# Side-chain swaps in a nanobody against AlpA

The target is the prophage CP4-57 regulatory protein AlpA from Vibrionaceae.

Target sequence: MFLSSPQSSLLRSAQAASVLGVSKATLYKHIQMGILPASIKMGPGSVAWLESELDAVISARIAGYSESDIKELVSQITAQRKLSFKEAK

Starting nanobody, numbered sequentially along the chain: EVQLVESGGGLVQAGGSLRLSCAASGSTSGFLQIGWYRQAPGKQRVVVASIFGFGYTLYSNSVKGRFTISRDNAKNTVYLQMNSLKPEDTAVYYCWLYLRGGTDYWGQGTQVTVSS

Predicted structure:
Amino acid sequence: MFLSSPQSSLLRSAQAASVLGVSKATLYKHIQMGILPASIKMGPGSVAWLESELDAVISARIAGYSESDIKELVSQITAQRKLSFKEAK
Amino acid sequence: EVQLVESGGGLVQAGGSLRLSCAASGSTSGFLQIGWYRQAPGKQRVVVASIFGFGYTLYSNSVKGRFTISRDNAKNTVYLQMNSLKPEDTAVYYCWLYLRGGTDYWGQGTQVTVSS
């Protein structure tokens, strides 16, 4: 059973970068570094970010977790997407 | 408003185990993070373990492999199972809840003392 989460918006790259206060280039760089979750494929040629996942990373920074801890959190987020995707009908 | 009430602290010998509980009441829907901090004598309060939205968990390096955080959603309660306790785990343990929008809440703290 998942904890009750706030409803989340699907964000395009400009919106995701804006929420994080960074440029699009920085957004993609941080994804490559593993400190931000990668986009979700929504269909052919279509990608988005979940606002709730970005909020989780921001809250981890506020909580005082190290960069290595944040990389671990991002890895968990990515792994959970694969499990949820497998259960789609 | 949210209230957090910790329990389960006490005195234990090194190598032993304790289970802390944090019962949450009030409006807890929409949380971003709930978890545990600790403050050792003369030190700053630091994060120990958290549960994030969608059930993700995260641990500080000092407790990985020894501590387990979990939640019982029906009871709105978060647990910290602490195994293989060491004297350096001696601290006041605080429950912490962080809501979307930046509001947070703290429990009163529960003392954990690990003797050698």

Every structure and every effect on binding described here is predicted by computer rather than measured.

## 1. Binder positions 56 and 58

Should p.Tyr56Asn/p.Leu58Arg be adopted, the target is predicted to be held far more weakly than by the starting design, which remains the current lead. Both swaps fall in CDR2, where Tyr56 rests on target Leu73, Gln76, Ile77 and Gln80, and Leu58 on target Tyr65, Asp69, Glu72 and Leu73. The mutant has no reliable placement, so polar side chains may suit this partly greasy patch poorly.

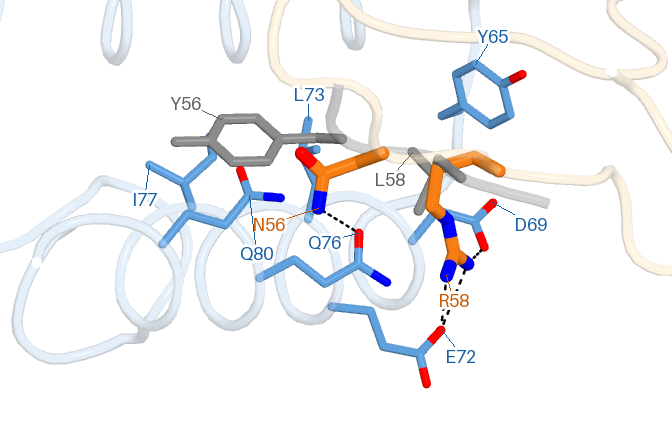
The p.Tyr56Asn/p.Leu58Arg swaps near target Tyr65, Leu73 and Ile77, with old side chains gray, new ones orange and target residues blue. Each close-up shows one of several predicted models, with close polar atoms joined by dashes; the discussion ignores those that don't recur across predictions.

## 2. Binder positions 30 and 52

With p.Gly30Leu/p.Phe52Met, predicted binding holds about level, and the current lead stays. In CDR1, Leu30 settles against target Pro6, which glycine only grazed. In CDR2, Met52 keeps the phenylalanine's contacts with target Ala56 and Ala60 but loses Tyr65 and Leu73. Gains and losses may cancel.

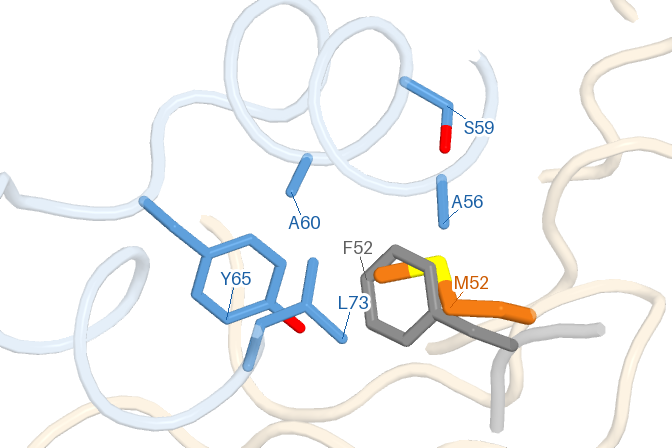
The p.Phe52Met swap beside target Ala56, Ala60, Tyr65 and Leu73.

## 3. Binder position 58

For p.Leu58Tyr, the prediction is a regression from the current lead. Besides packing, Leu58 makes a backbone hydrogen bond to target Tyr65. The larger ring may fit awkwardly in this setting, though the modelled complex is too uncertain to show how.

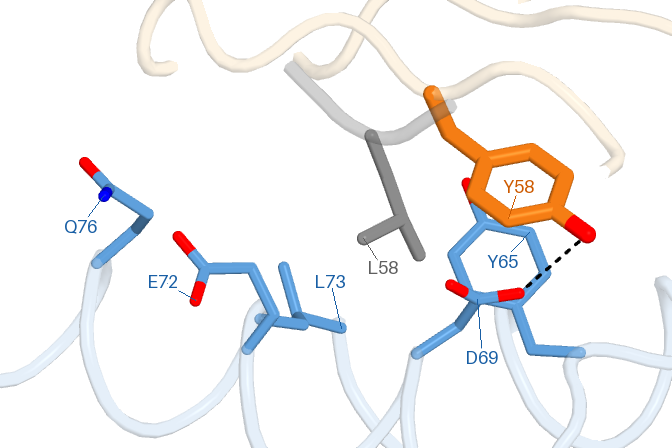
The p.Leu58Tyr swap near target Tyr65, Asp69 and Leu73.

## 4. Binder position 58

Our model suggests that p.Leu58Ile hinders recognition of the target, so it is set aside. No dependable pose emerges. Isoleucine matches leucine in size and greasiness but branches closer to the backbone, which suggests that shape matters against target Tyr65 and Leu73.

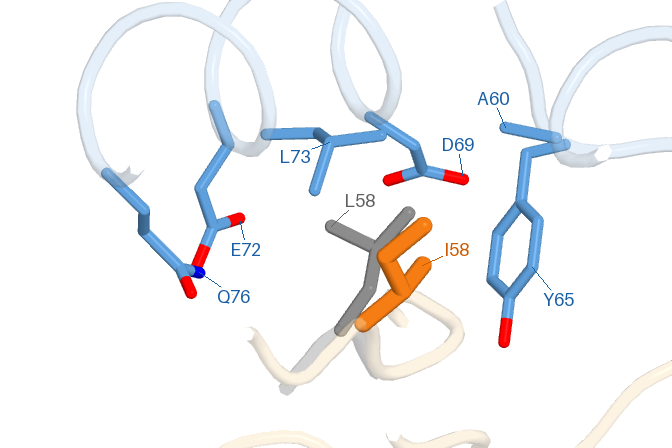
The p.Leu58Ile mutant laid onto the earlier design's pose, near target Tyr65, Glu72 and Leu73.

## 5. Binder positions 29, 56 and 100

Given p.Ser29Leu/p.Tyr56Trp/p.Arg100Thr, the mutant is expected to fall far short of the current lead. Ser29 only brushes target Ser4, but Tyr56 lies along a target helix, and Arg100 in CDR3 forms salt bridges with target Glu51 and Asp55. Threonine cannot supply that charge, and tryptophan adds bulk. Either could contribute, but the mutant cannot be placed with confidence.

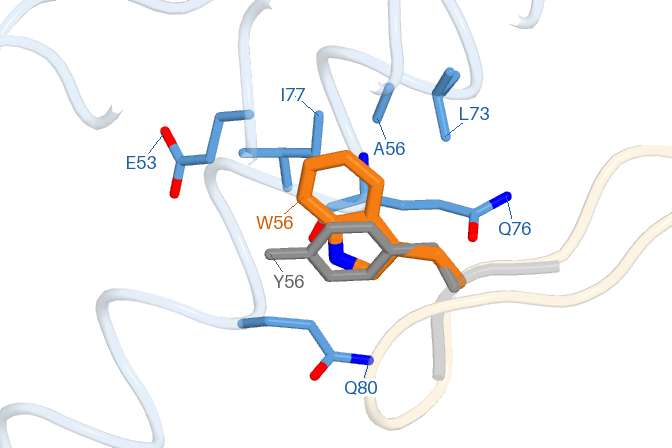
The p.Tyr56Trp swap, with the mutant laid onto the earlier design's pose, near target Leu73, Gln76, Ile77 and Gln80.

## 6. Binder positions 52, 58 and 59

Against the target, the p.Phe52Tyr/p.Leu58Phe/p.Tyr59Thr form is predicted to perform worse than the current lead. Binder Tyr59 hardly reaches the target, whereas Phe52 and Leu58 both lean on target Tyr65 and Leu73. Enlarging both may disturb that shared surface, although the pose is too doubtful to tell.

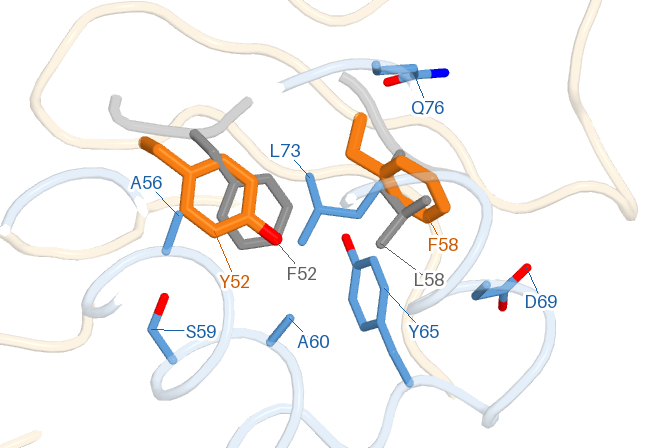
The p.Phe52Tyr/p.Leu58Phe swaps near target Ala56, Ala60, Tyr65 and Leu73.

## 7. Binder position 32

Should p.Leu32Val be adopted, the target is predicted to be held more tightly, and this mutant becomes the current lead. Leu32 in CDR1 touches target Asp55 and Ser59, while the shorter valine keeps only Asp55. Binder Phe52 loses target Tyr65, but binder Ala24 and Thr28 now meet target Phe2, whose backbone gains a hydrogen bond from binder Asn76. The smaller side chain may let the target's N-terminal tail settle closer.

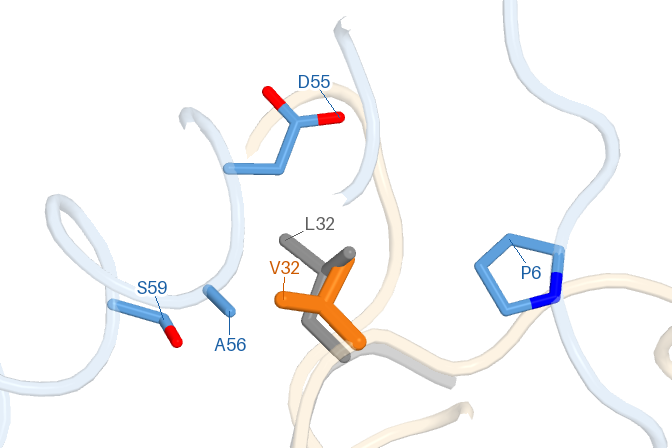
The p.Leu32Val swap beside target Asp55 and Ser59.

## 8. Binder positions 33 and 56

With p.Gln33Ile/p.Tyr56Ile, predicted binding is about unchanged, and the current lead stays. In CDR1, Ile33 trades glutamine's hydrogen bonds to target Ser59 for simple packing. Ile56 loses target Leu73 but retains Gln76, Ile77 and Gln80. New contacts from binder Phe54 to target Ala56, Ile77 and Gln80 may compensate.

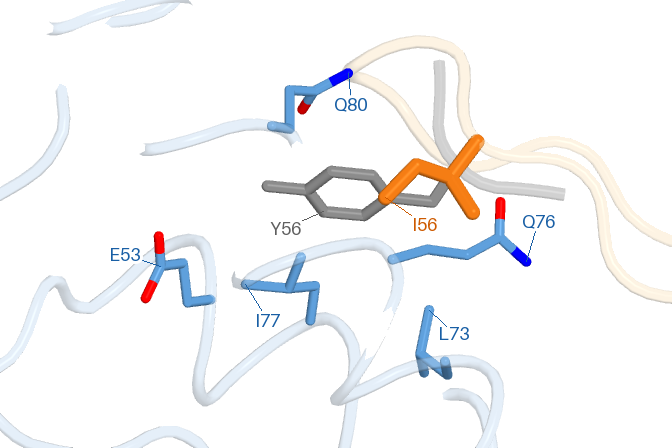
The p.Tyr56Ile swap beside target Leu73, Gln76, Ile77 and Gln80.

## 9. Binder positions 34, 58 and 97

For p.Ile34Phe/p.Leu58Thr/p.Leu97Ser, the prediction is a large regression from the current lead, with no trustworthy pose. Ile34 sits against target Leu3, and Leu97 skims target Phe2 and Leu3. Threonine at 58 offers less nonpolar surface to target Tyr65 and Leu73, a plausible cost, but the three swaps cannot be separated.

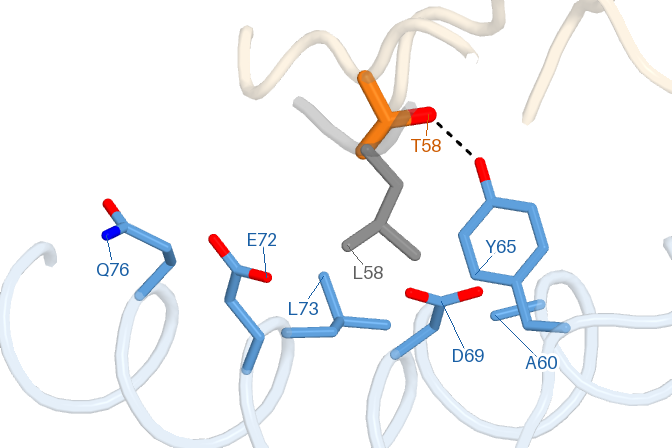
The p.Leu58Thr swap near target Tyr65, Asp69 and Leu73.

## 10. Binder positions 26, 52 and 53

Our model suggests that p.Gly26Pro/p.Phe52Tyr/p.Gly53His hinders recognition, and it is dropped. Positions 26 and 53 make no lasting target contact before or after. Tyr52 gains hydrogen bonds to target Ser59 and the Ala56 backbone but leaves Ala60, while binder Tyr37 loses its bond to the target Ala63 backbone. Extra hydrogen bonds need not repay lost packing, and replacing two flexible glycines may also strain the loops.

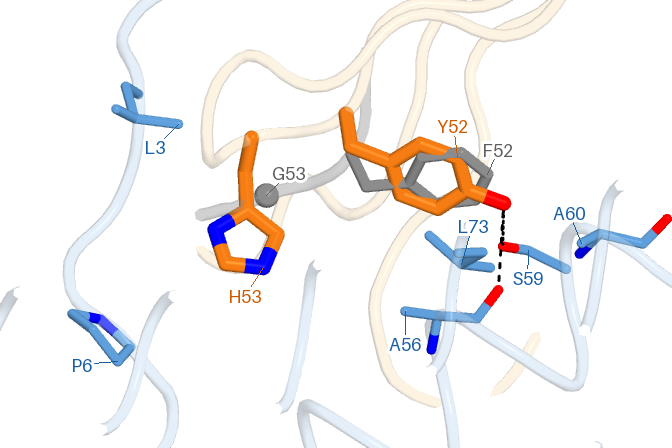
The p.Phe52Tyr/p.Gly53His swaps, shown with target Ala56, Ser59, Ala60 and Leu73.

## 11. Binder positions 50 and 58

Given p.Ser50Pro/p.Leu58Ser, the mutant is expected to fall short of the current lead. Ser50 in CDR2 hydrogen-bonds to target Tyr65 through both side chain and backbone. Proline has neither a hydroxyl nor a backbone NH and only grazes that residue, while Ser58 makes no steady contact. Loosening both holds on target Tyr65 probably explains the decline.

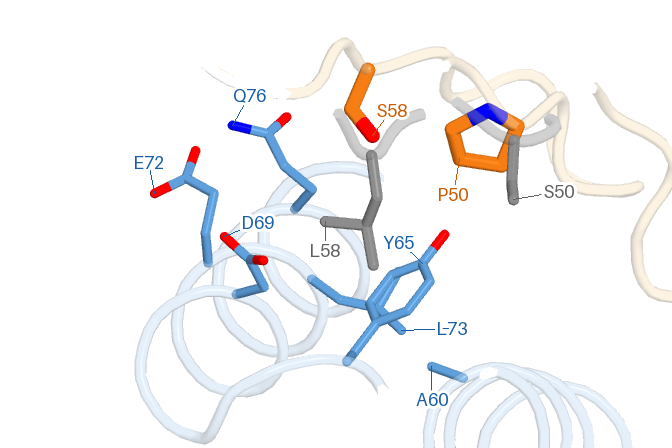
The p.Ser50Pro/p.Leu58Ser swaps, shown with target Tyr65, Asp69 and Leu73.

## 12. Binder positions 26, 58 and 97

Against the target, the p.Gly26Phe/p.Leu58Tyr/p.Leu97Ile form is predicted to perform on a par with the current lead, which is retained. Phe26 and Ile97 make no steady contact. The pose shifts: Tyr58 packs on target Tyr65 and hydrogen-bonds to Asp69, while contacts with target Phe2 and Leu3 are lost. The cost of tyrosine in mutant 3 thus seems to depend on its surroundings.

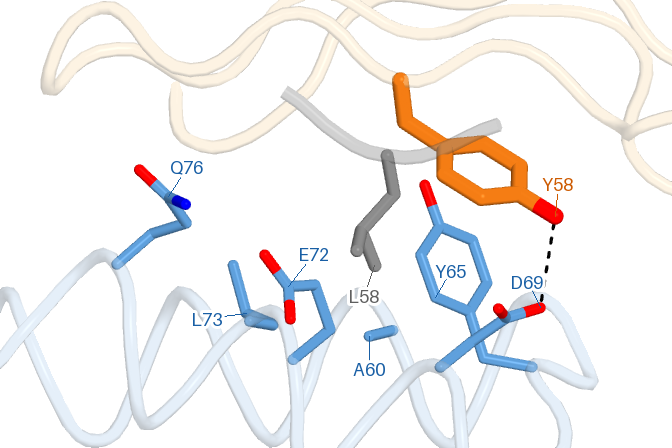
The p.Leu58Tyr swap beside target Tyr65 and Asp69.

## 13. Binder positions 29 and 31

Should p.Ser29Glu/p.Phe31Leu be adopted, the target is predicted to be held about equally tightly, so neither swap is kept. In CDR1, Glu29 loses serine's faint touch on target Ser4, and Leu31 meets target Phe2 where phenylalanine met Leu3. One greasy contact with the tail appears to substitute for another.

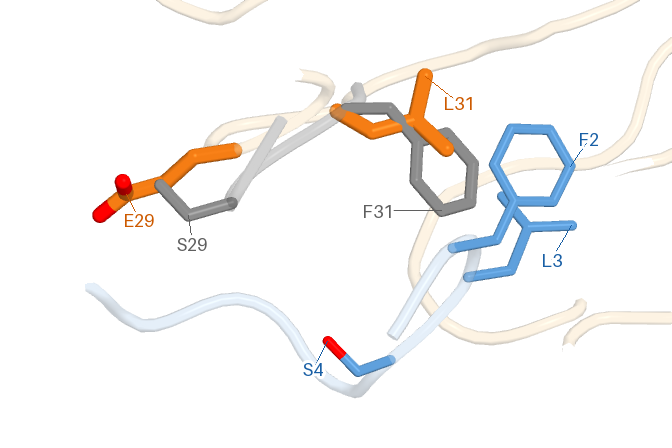
The p.Ser29Glu/p.Phe31Leu swaps, shown with target Phe2, Leu3 and Ser4.

## 14. Binder positions 31, 56 and 58

With p.Phe31Met/p.Tyr56Phe/p.Leu58Gly, predicted binding worsens, and the current lead stays. Met31 moves from target Leu3 to Phe2, and Phe56 loses target Ile77 and Gln80. Gly58 makes a backbone hydrogen bond to target Tyr65 but has no side chain to pack, and binder Thr57 loses its bond to target Gln76. Thinner coverage of this helix is the likely cost.

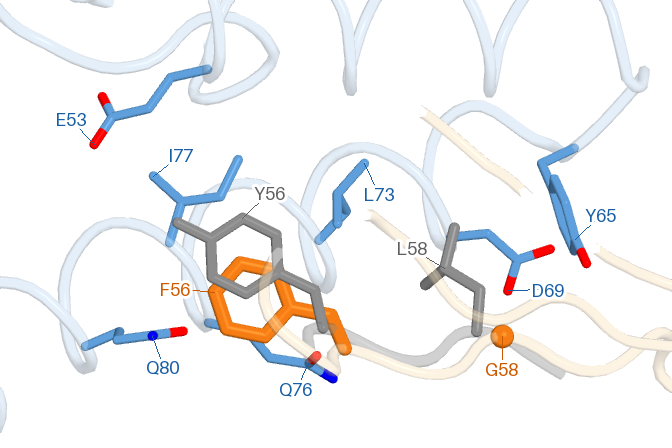
The p.Tyr56Phe/p.Leu58Gly swaps, shown with target Tyr65, Leu73, Gln76, Ile77 and Gln80.

## 15. Binder positions 33 and 54

For p.Gln33Ala/p.Phe54Gln, the prediction is an improvement, and the mutant becomes the current lead. Ala33 gives up the hydrogen bonds to target Ser59. In CDR2, where Phe54 simply rested on target Ser52, Gln54 hydrogen-bonds to that residue's backbone and, through its own backbone, to target Gln80. Binder Phe31 also gains a backbone bond with target Ser4. Glutamine may suit this polar spot, though neither swap is tested alone.

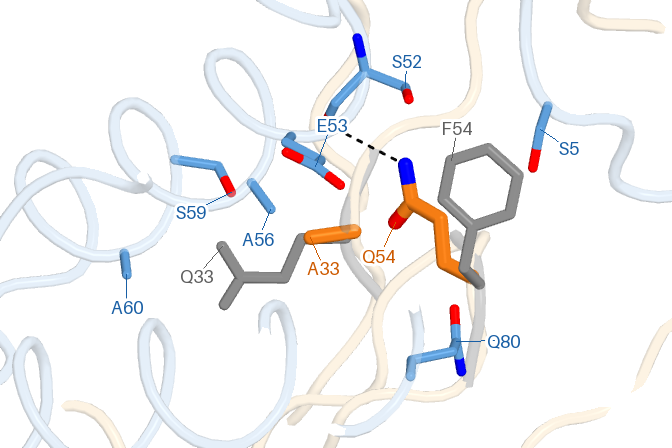
The p.Gln33Ala/p.Phe54Gln swaps, shown with target Ser52, Ser59 and Gln80.

## 16. Binder position 52

Our model suggests that p.Phe52Arg severely hinders recognition, and it is discarded. Phe52 covers target Ala56, Ala60 and Leu73, and the mutant finds no convincing pose. This nonpolar patch, which tolerated methionine in mutant 2, probably offers nothing to offset burying a charge.

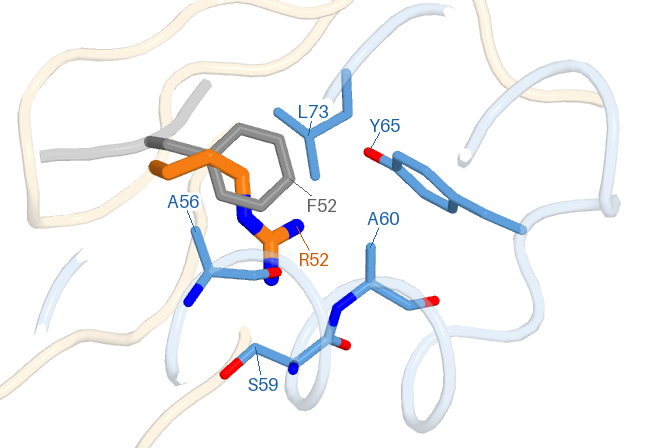
The p.Phe52Arg swap near target Ala56, Ala60 and Leu73.

## 17. Binder position 50

Given p.Ser50Tyr, the mutant is expected to fall far short of the current lead. Tyr50 reaches target Ser59 and Ala63 and keeps the backbone bond to Tyr65, but serine's side-chain bond disappears. Binder contacts with target Leu3, Ser4 and Asp69 are lost too. The ring touches more, yet probably wedges into a space suited to a small hydroxyl-bearing residue.

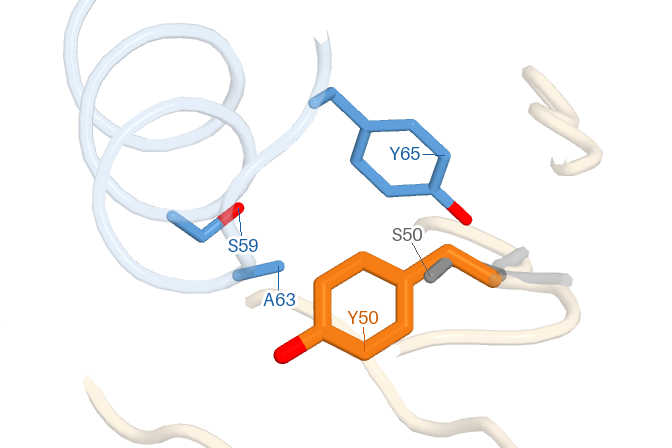
The p.Ser50Tyr swap beside target Ser59, Ala63 and Tyr65.

## 18. Binder positions 27 and 98

Against the target, the p.Ser27Asp/p.Tyr98Trp form is predicted to perform worse than the current lead and is not kept. Asp27 only brushes target Met1, and Trp98 in CDR3 covers the same target Ser59 and Ile62 as tyrosine. These contacts do not explain the decline, though losses elsewhere at target Leu3, Ser4 and Asp55 might.

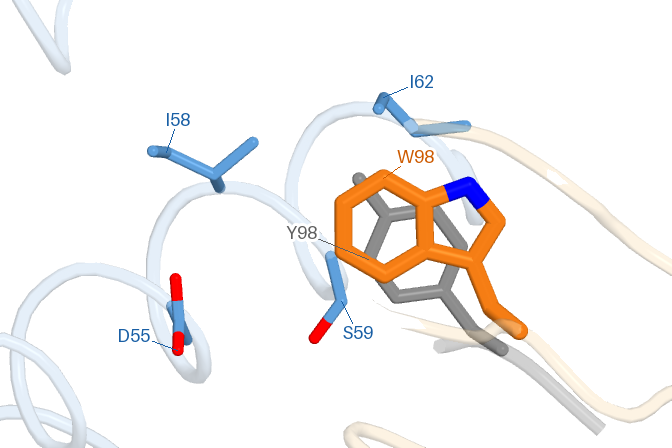
The p.Tyr98Trp swap beside target Ser59 and Ile62.

## 19. Binder positions 31, 33 and 53

Should p.Phe31Tyr/p.Ala33Gln/p.Gly53Val be adopted, the target is predicted to be held more tightly, making this mutant the current lead. Tyr31 leaves target Leu3 and Ser4 for Phe2. Restored Gln33 again hydrogen-bonds to the side chain and backbone of target Ser59, and Val53 packs on target Ser4 and Pro6, which glycine did not. Together these gains seem to outweigh lost packing by binder Leu97 and Arg100.

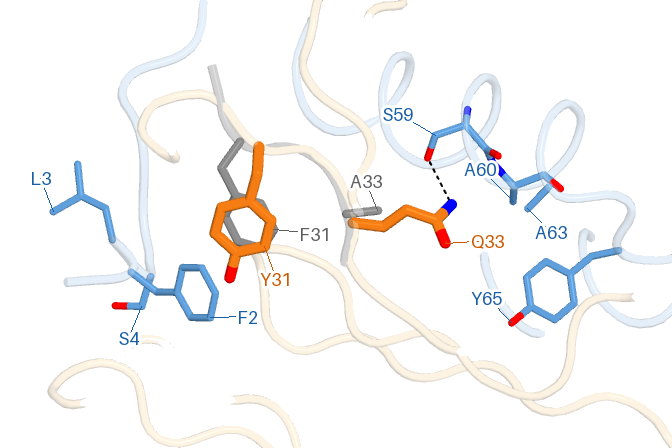
The p.Phe31Tyr/p.Ala33Gln swaps, shown with target Phe2, Leu3, Ser4 and Ser59.

## What this target wants from a binder

The best design overall is mutant 19. It carries p.Phe31Tyr/p.Leu32Val/p.Gly53Val/p.Phe54Gln and is predicted to bind far better than the start, with a confidently modelled interface.

Final sequence: EVQLVESGGGLVQAGGSLRLSCAASGSTSGYVQIGWYRQAPGKQRVVVASIFVQGYTLYSNSVKGRFTISRDNAKNTVYLQMNSLKPEDTAVYYCWLYLRGGTDYWGQGTQVTVSS

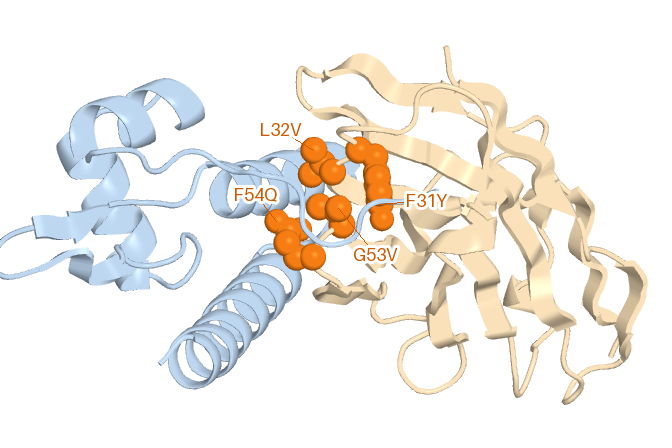
The whole final complex, with the target pale blue, the binder pale orange and side chains that differ from the start as orange spheres.

The predictions favor a binder anchored by CDR2: small, hydrogen-bonding Ser50 against target Tyr65, nonpolar Phe52 over target Ala56, Ala60 and Leu73, and Leu58 against target Tyr65 and Leu73. Tyr56 covers the helix from target Leu73 to Gln80, although isoleucine is tolerated there alongside another swap.

Around that core, they favor compact Val32, the one gain traced to a single swap. With less certainty about individual credit, they favor hydrogen-bonding glutamines at binder positions 33 and 54, facing target Ser59 and Ser52, and packing by Tyr31 and Val53 on the target's N-terminal tail. In CDR3, Tyr98 stays against target Ile62, and Arg100 keeps its salt bridge to target Asp55.

The predictions argue against bulk at binder position 50, charge at 52 and replacing Leu58, where no substitution appears in an improved mutant.